# Shaping a minibinder for inosine triphosphate pyrophosphatase

The target is inosine triphosphate pyrophosphatase from leotiomyceta, possibly a single domain of it.

Target sequence: MAPKTLNFITGNANKLTEVKAILGDVVDLQSQSLDLVEVQGTIDDISGDKCRRAAELVKGPVIVEDTCLCFNALKGLPGPYVKWFLYDIGLEGLNNLLAAYDDKSAQAICTFAYSEGPGKEIKIFQGTTDYQLEGHPDLVQQILPISKHHIRD

Starting binder: MSKKKKSKKAKKLEKKVEKVRKKESKAVKERVANLPKRKEKMSLEEIVAEAFEIYMMIRQENAAKNQ

A model of the two together, with the target as the first chain:
Amino acid sequence: MAPKTLNFITGNANKLTEVKAILGDVVDLQSQSLDLVEVQGTIDDISGDKCRRAAELVKGPVIVEDTCLCFNALKGLPGPYVKWFLYDIGLEGLNNLLAAYDDKSAQAICTFAYSEGPGKEIKIFQGTTDYQLEGHPDLVQQILPISKHHIRD
Amino acid sequence: MSKKKKSKKAKKLEKKVEKVRKKESKAVKERVANLPKRKEKMSLEEIVAEAFEIYMMIRQENAAKNQ
Repeated sequence: MAPKTLNFITGNANKLTEVKAILGDVVDLQSQSLDLVEVQGTIDDISGDKCRRAAELVKGPVIVEDTCLCFNALKGLPGPYVKWFLYDIGLEGLNNLLAAYDDKSAQAICTFAYSEGPGKEIKIFQGTTDYQLEGHPDLVQQILPISKHHIRD
Repeated sequence: MSKKKKSKKAKKLEKKVEKVRKKESKAVKERVANLPKRKEKMSLEEIVAEAFEIYMMIRQENAAKNQ
């Protein structure tokens, strides 16, 4: 019996490799990159809207993944907007945001948003991992699936 | 301008990231292979829920190693 198709919508090769290692023997995992608008809002708003838009374009079951880096000293910032920080100031820049703070703790909030298809309910799966960064850019790298174009001089 | 020449520092970081990614992918496959066999007739939603549990378990294990 042929496995069911699931579309993982990502432009991030590192995310795809990891999810494929988990799911590749269970579903027919297809992937593609879509130019999806990310709304301003909560983590759930962003991931849910992204999933809904992806389902409308793909016309089938989809998942999306978002990982938010939340510094406790910054009351959860950059949170869902960490990609903008990473793109513009890099790993060292993200670590340097904490330079004036004793509290170097962080949380990674990971979200899968799933939909069976257009107009179907969005299912959110979300979890948190605690980190102590200690000024180590490599730990941010392990939290965030960094692509080659995010690495800066 | 969007065009940038990569430095030697950036190339070194790319290689380090690639090595970590390959090691993590192998470790994930081994961890998944050692899990109890899943139910034969799981819905796609149940499969995604289980995958997310594995995804988080691996992240929490990695976080513990790096502390």

Every structure and binding change described here is a computer prediction, not a laboratory observation.

## 1. R21->N, L44->I and A63->F

The model says R21->N, L44->I and A63->F together weaken the interface relative to the starting binder, our first reference. In the binder's third helix, I44 trades the target's P61 for L6, while F63 extends to target L139. In the first helix, N21 adds a hydrogen bond to the target backbone at I146. These gains may be offset at the binder's tip, where Q67 loses its hydrogen bond to the backbone of target D130.

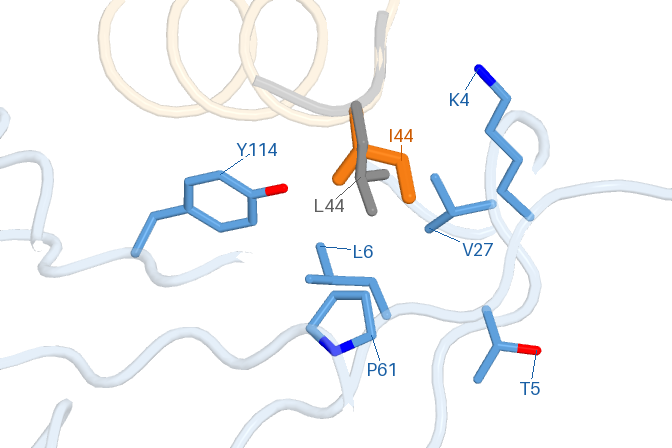
L44->I near target K4, L6, P61 and Y114, with the old side chain in gray, the new one in orange and target residues in blue. Throughout, dashed lines are the polar contacts of just the one model drawn; the text follows the consensus of the predictions, so the two can differ.

## 2. Q60->L and N66->L

Against the reference, the Q60->L, N66->L mutant roughly ties on predicted affinity. Leucine's side chain cannot hydrogen bond, so these third-helix positions give up their bonds to the target's T128 backbone and Q142. L60 still rests on target T129, and L66 spreads across target Y131, L139 and Q142, which may compensate. The reference stays.

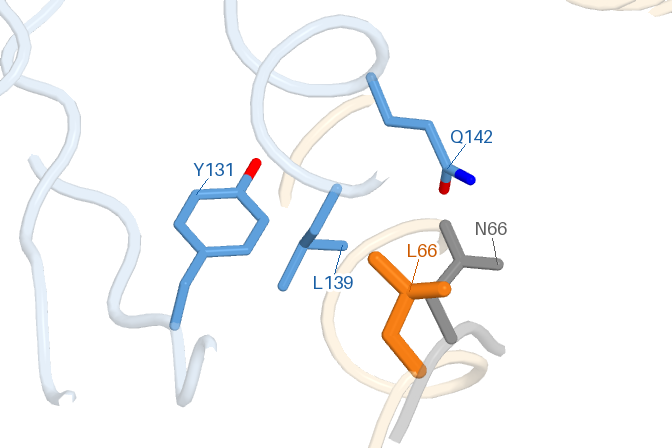
N66->L beside target Y131, L139 and Q142.

## 3. L13->D and Q60->E

Scored against the reference, the L13->D, Q60->E mutant has predicted binding that is about equivalent. The short, charged D13 in the first helix only grazes target I151, which leucine leaned on. E60 keeps contact with target T129 but drops the bond to the T128 backbone. Neither lost interaction seems essential here, and neither substitution is kept.

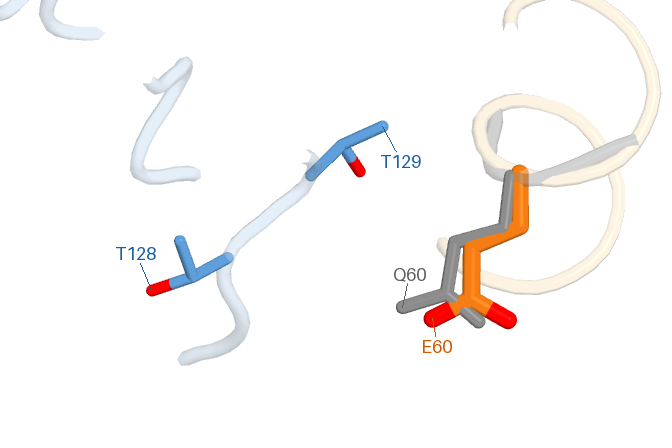
Q60->E next to target T128 and T129.

## 4. K4->E and N66->E

K4->E with N66->E is expected to leave binding much as it is. Binder position 4, in the opening loop, makes no lasting target contact with either charge. E66 lies against target L139 and Q142 without asparagine's hydrogen bond, again suggesting that this bond is dispensable. The reference is unchanged.

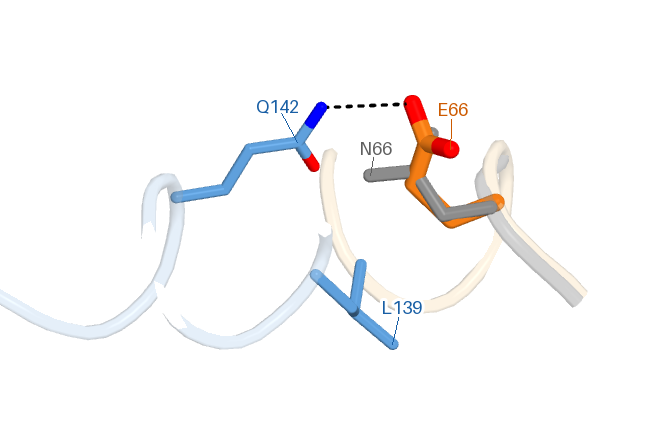
N66->E alongside target L139 and Q142.

## 5. E24->Y, F52->H and Y55->F

The model says E24->Y, F52->H and Y55->F strengthen the interface, and this mutant becomes the reference. In the loop after the binder's first helix, E24 only brushed target Q142, whereas Y24 touches and hydrogen bonds to target E18.

In the third helix, H52 keeps phenylalanine's contacts with target F112, F125 and Q126, and adds hydrogen bonds to the backbone of C110 and F125. A flat ring with polar nitrogens plausibly suits strands that offer both aromatic side chains and free backbone groups. F55 loses the hydroxyl bond to target E65 but keeps tyrosine's other contacts. The three substitutions arrive together, so none can take sole credit.

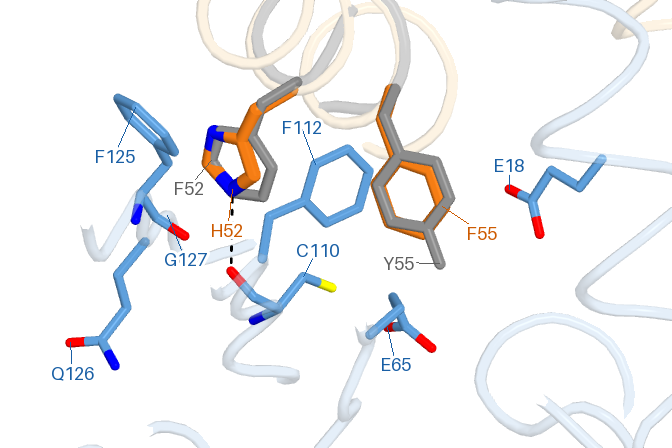
Y55->F and F52->H among target E18, E65, C110, F112 and F125.

## 6. H52->Q, M56->E and A63->K

Against the new reference, the H52->Q, M56->E, A63->K mutant loses heavily on predicted affinity. Q52 swaps histidine's hydrogen bonds for a bond to the backbone of target Q126. E56 bonds to target T129 but gives up methionine's contacts with C110 and T128, while K63 bonds to the backbone of target D130. The new polar links apparently cannot repay these losses, and placing a charge on methionine's patch may be costly.

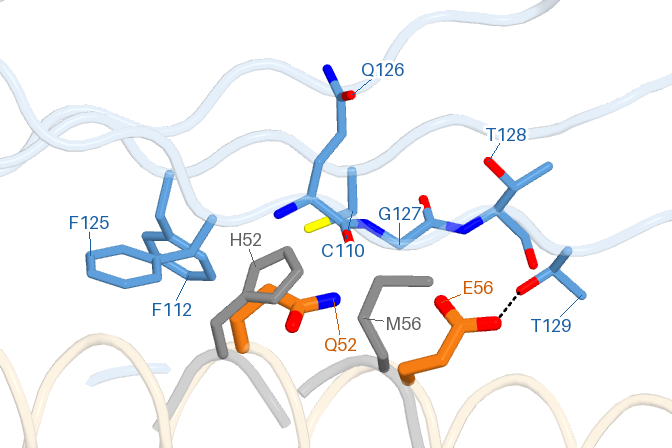
H52->Q and M56->E against target C110, F112, F125, Q126 and T129.

## 7. V20->L, R21->L and N62->L

The V20->L, R21->L, N62->L mutant is judged a worse binder than the reference in the prediction. L20, in the first helix, touches target Q141 and Q142 just as valine does. The other leucines remove hydrogen bonds: R21's to the backbone of those glutamines, and N62's to target Q142. Losing these attachments is a plausible cause.

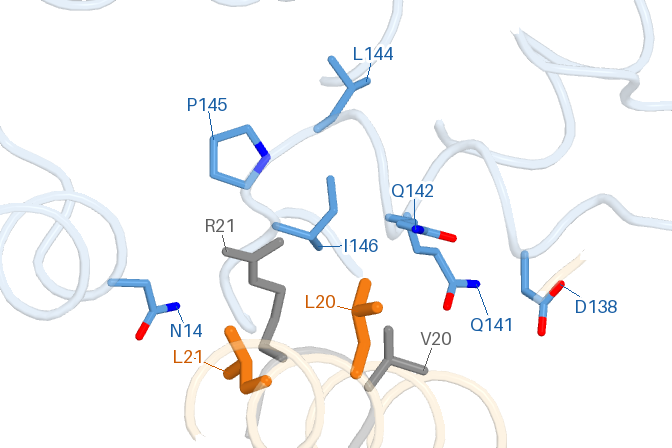
R21->L and V20->L near target N14, Q141 and Q142.

## 8. A10->S and I47->K

A10->S with I47->K is expected to weaken binding. I47, in the third helix, nestles against target V26 and V27. Lysine keeps V26 and bonds to its backbone but loses V27, and a charged group is probably a poor match for these greasy neighbors. S10 gives up alanine's faint contacts, and the nearby binder residues S7 and L13 lose target D153 and I151, respectively.

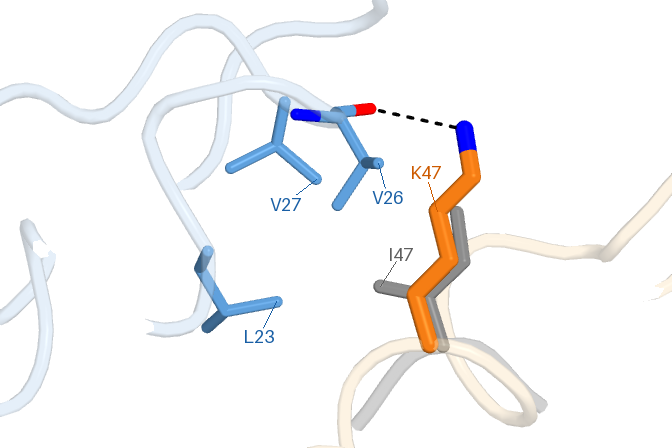
I47->K by target L23, V26 and V27.

## 9. V20->A and H52->I

The model says V20->A and H52->I greatly weaken the interface. A20 no longer reaches target Q141 and Q142. I52 still sits on target F112 and F125, but it loses Q126 and cannot make histidine's bonds to the backbone. Both substitutions strip away contacts, so the blame cannot be assigned to just one.

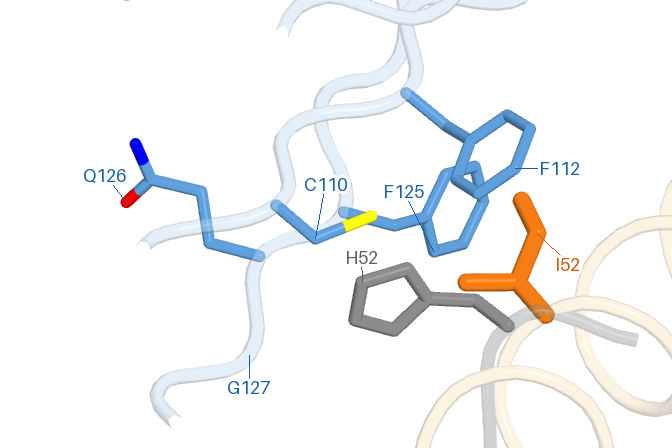
H52->I facing target C110, F112, F125 and Q126.

## 10. Y24->H and K29->L

Against the reference, the Y24->H, K29->L mutant comes out about level on predicted affinity. Histidine reproduces tyrosine's contact and hydrogen bond with target E18, so either polar ring seems to serve. Position 29, in the binder's second helix, merely skims target A21 before and after. The reference stands.

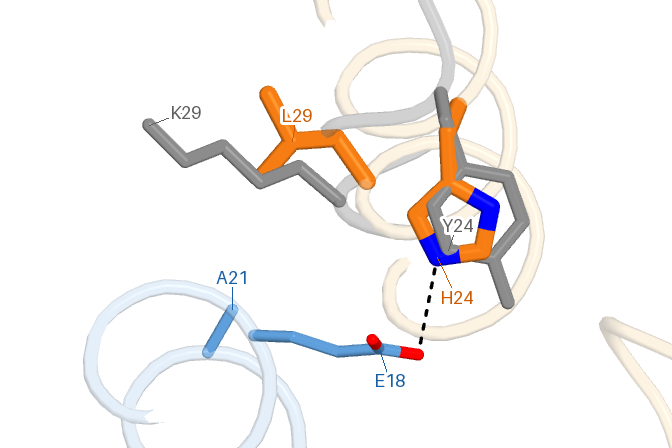
Y24->H and K29->L with target E18 and A21.

## 11. R21->M and I54->Y

Compared with the reference, the R21->M, I54->Y mutant has far worse predicted binding. M21 touches target N14 and P145 but lacks arginine's hydrogen bonds to the backbone of Q141 and Q142, echoing the leucine in mutant 7. In the third helix, the bulkier Y54 meets only target I22, as isoleucine does. Binder S7 and L13 also lose their target partners, though the contacts do not fully explain so large a drop.

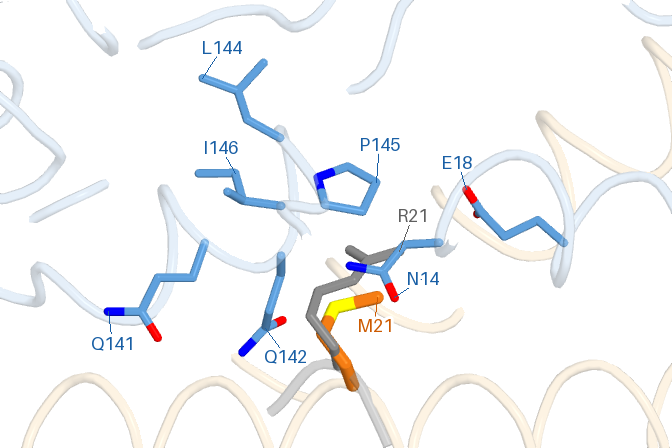
R21->M near target N14, Q141, Q142 and P145.

## 12. K6->Y and A10->L

K6->Y with A10->L is expected to reduce binding. Both positions lie near the binder's N terminus and only graze the target around I151 and D153. The larger side chains gain nothing: Y6 finds no steady partner, and L10 hardly touches I151. The cost may be indirect, since binder S7 loses its hydrogen bonding to target D153 and binder V17 leaves target I146.

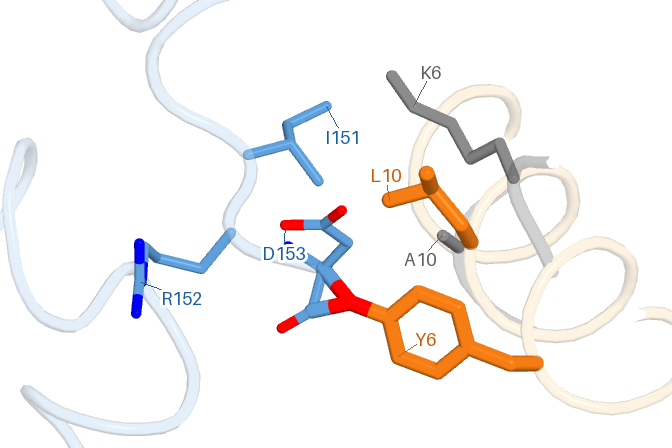
K6->Y and A10->L near target I151, R152 and D153, with the old binder laid onto the new pose.

## 13. V17->L, F55->L and Q60->M

The model says V17->L, F55->L and Q60->M loosen the interface. L55 retains target E18, I22 and F112 but no longer reaches E65 or C110, suggesting that an aromatic ring fills this space better. In the first helix, L17 trades target I146 and I151 for L91 and Q141. M60 loses the bond to the target's T128 backbone, a loss that mutants 2 and 3 tolerate.

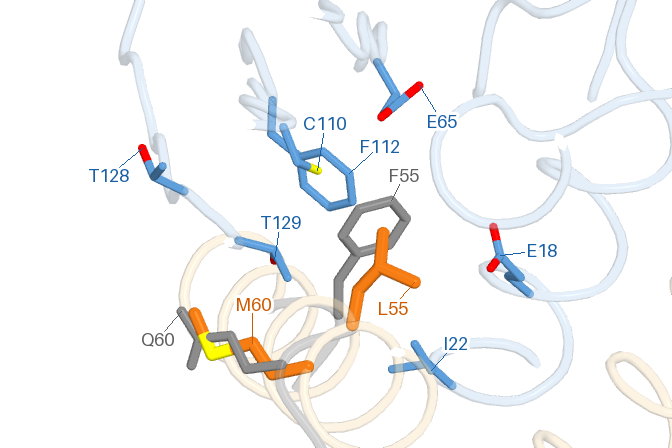
F55->L and Q60->M with target E18, I22, E65, C110, F112 and T129.

## 14. V20->L and Y24->D

Against the reference, the V20->L, Y24->D mutant loses on predicted affinity. L20 keeps target Q142 but not Q141. D24 has no stable contact, where tyrosine held on to target E18. Aspartate is short and shares that glutamate's negative charge, which makes it a likely contributor to the loss.

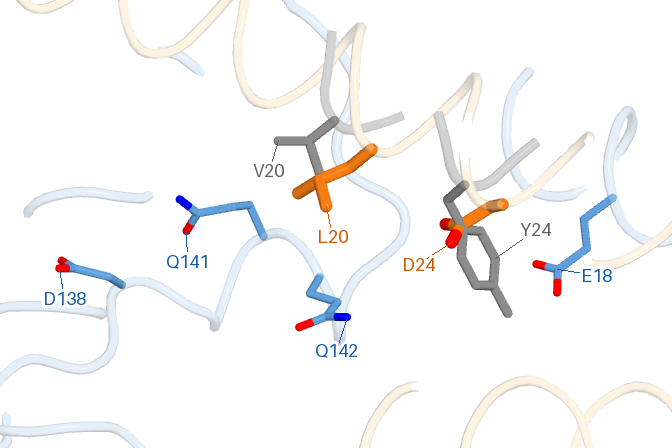
V20->L and Y24->D near target E18, Q141 and Q142.

## 15. E14->D and A63->F

When the E14->D, A63->F mutant is scored against the reference, its predicted binding is worse. Shortening the acid in the first helix removes its contacts with target K148 and I151, and binder S7 and L13 also let go. F63 again adds target L139 to alanine's contact with Y131. As in mutant 1, that extra contact is not enough to make the combination pay.

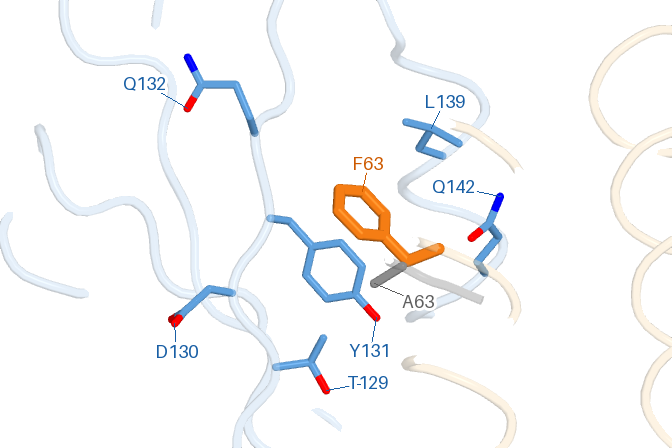
A63->F beside target Y131 and L139.

## 16. I47->L, M56->R and Q60->Y

I47->L, M56->R and Q60->Y are expected to weaken binding sharply. Y60 gains many neighbors, including target T67, A108, C110 and I143, and hydrogen bonds to T67. However, L47 loses target V27, and R56 loses target T128 while bringing a charge next to C110. With mutant 6, this hints that position 56 prefers an uncharged side chain, though both mutants carry other substitutions.

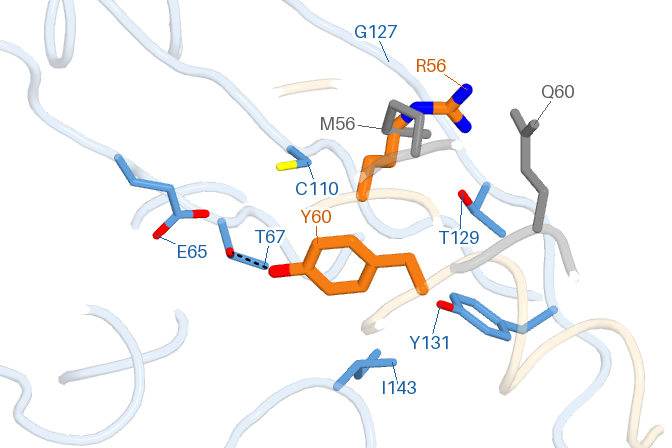
Q60->Y and M56->R near target T67, C110, G127, T129 and I143, with the old binder laid onto the new pose.

## 17. R38->M, V48->M and H52->I

The model says R38->M, V48->M and H52->I leave the interface about as strong as before, although the binder shifts position. M38, in the second helix, loses arginine's hold on target I22 and V26. M48, in the third, keeps target F125 and exchanges I63 and Y114 for L23 and F112. I52 again lacks the bonds to the backbone, so these are not indispensable in every setting. New contacts between the first helix and target L16, T17 and K20 may compensate. The reference stays.

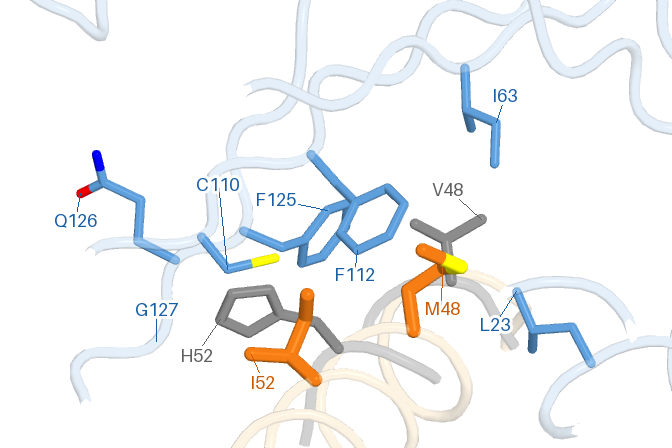
H52->I and V48->M among target L23, I63, C110, F112 and F125.

## 18. V32->K and H52->Y

Against the reference, the V32->K, H52->Y mutant falls behind on predicted affinity. K32, in the second helix, keeps valine's contact with target I22, adding a bond to its backbone and a salt bridge with target D25. Y52 bonds to the target backbone at C110 and G127 rather than C110 and F125. These local contacts do not explain the loss, although binder S7 and E14 do lose contacts farther away.

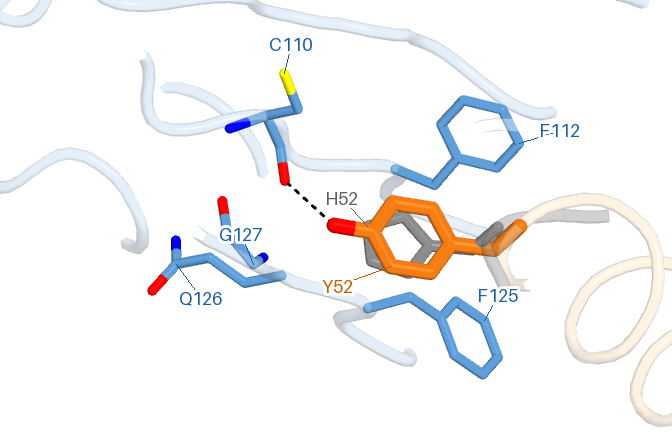
H52->Y against target C110, F112, F125, Q126 and G127.

## 19. V20->L and R59->K

The V20->L, R59->K mutant is judged far better than the reference in predicted binding, and replaces it. K59, in the third helix, keeps the salt bridge with target E18 but drops arginine's bond to the backbone of target I143. L20 leaves target Q141 and Q142 for T17, E18 and A21. Binder L13 and V17 settle on the same target helix, while binder S7 releases target D153.

V20->L also appears in mutants 7 and 14, which keep it near Q142 and fare worse, so leucine is no guarantee. The gain may come from the first helix finding a new seat, but the two substitutions' shares cannot be separated.

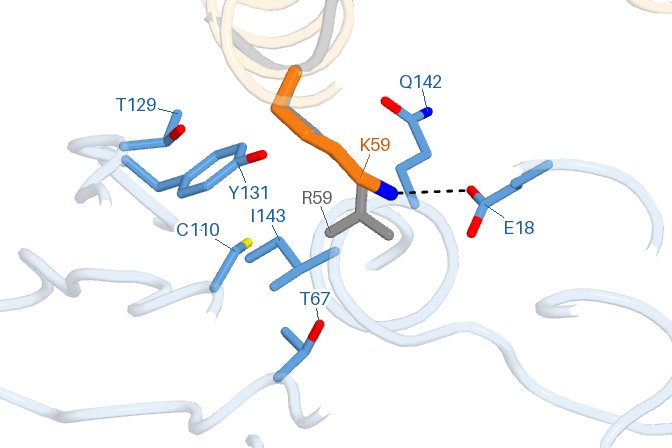
R59->K with target E18, Q142 and I143.

## What the predictions favor

The best design is mutant 19, which carries V20->L, E24->Y, F52->H, Y55->F and R59->K. Its interface is modelled with confidence, and it is predicted to bind far better than the starting binder.

Final binder: MSKKKKSKKAKKLEKKVEKLRKKYSKAVKERVANLPKRKEKMSLEEIVAEAHEIFMMIKQENAAKNQ

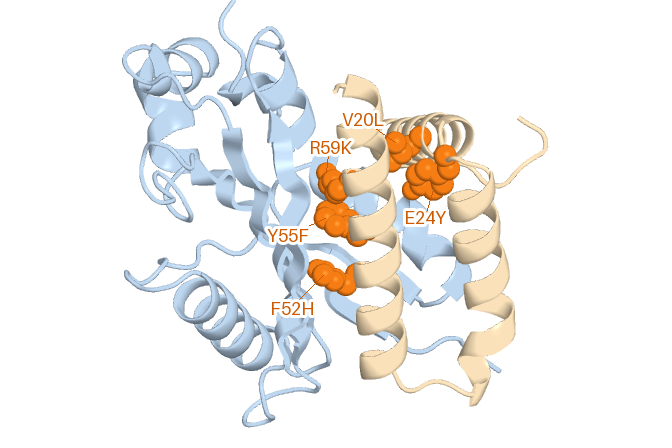
The whole final complex, with the target in pale blue, the binder in pale orange and side chains that differ from the start as orange spheres.

The binder's third helix carries most of the interface. The predictions favor nonpolar side chains at L44, I47, V48, A51 and I54, covering target I22, L23, V26, V27, Y114 and F125. They favor histidine at binder position 52 for the target's strand backbone, an aromatic ring at 55 and methionine at 56. Binder E45 and K59 supply charges that complement target K123 and E18, while positions 60 and 66 accept some variation.

In the final pose, binder L13, V17, L20 and Y24 line the target helix from L16 to A21, and binder R21 pairs with target D25. The predictions favor keeping that arginine and a polar ring at 24.

The changes to avoid, each seen only alongside others, are charges at binder positions 47 and 56, aspartate at 24, smaller side chains at 20 and 55, and added bulk at 54 and 63.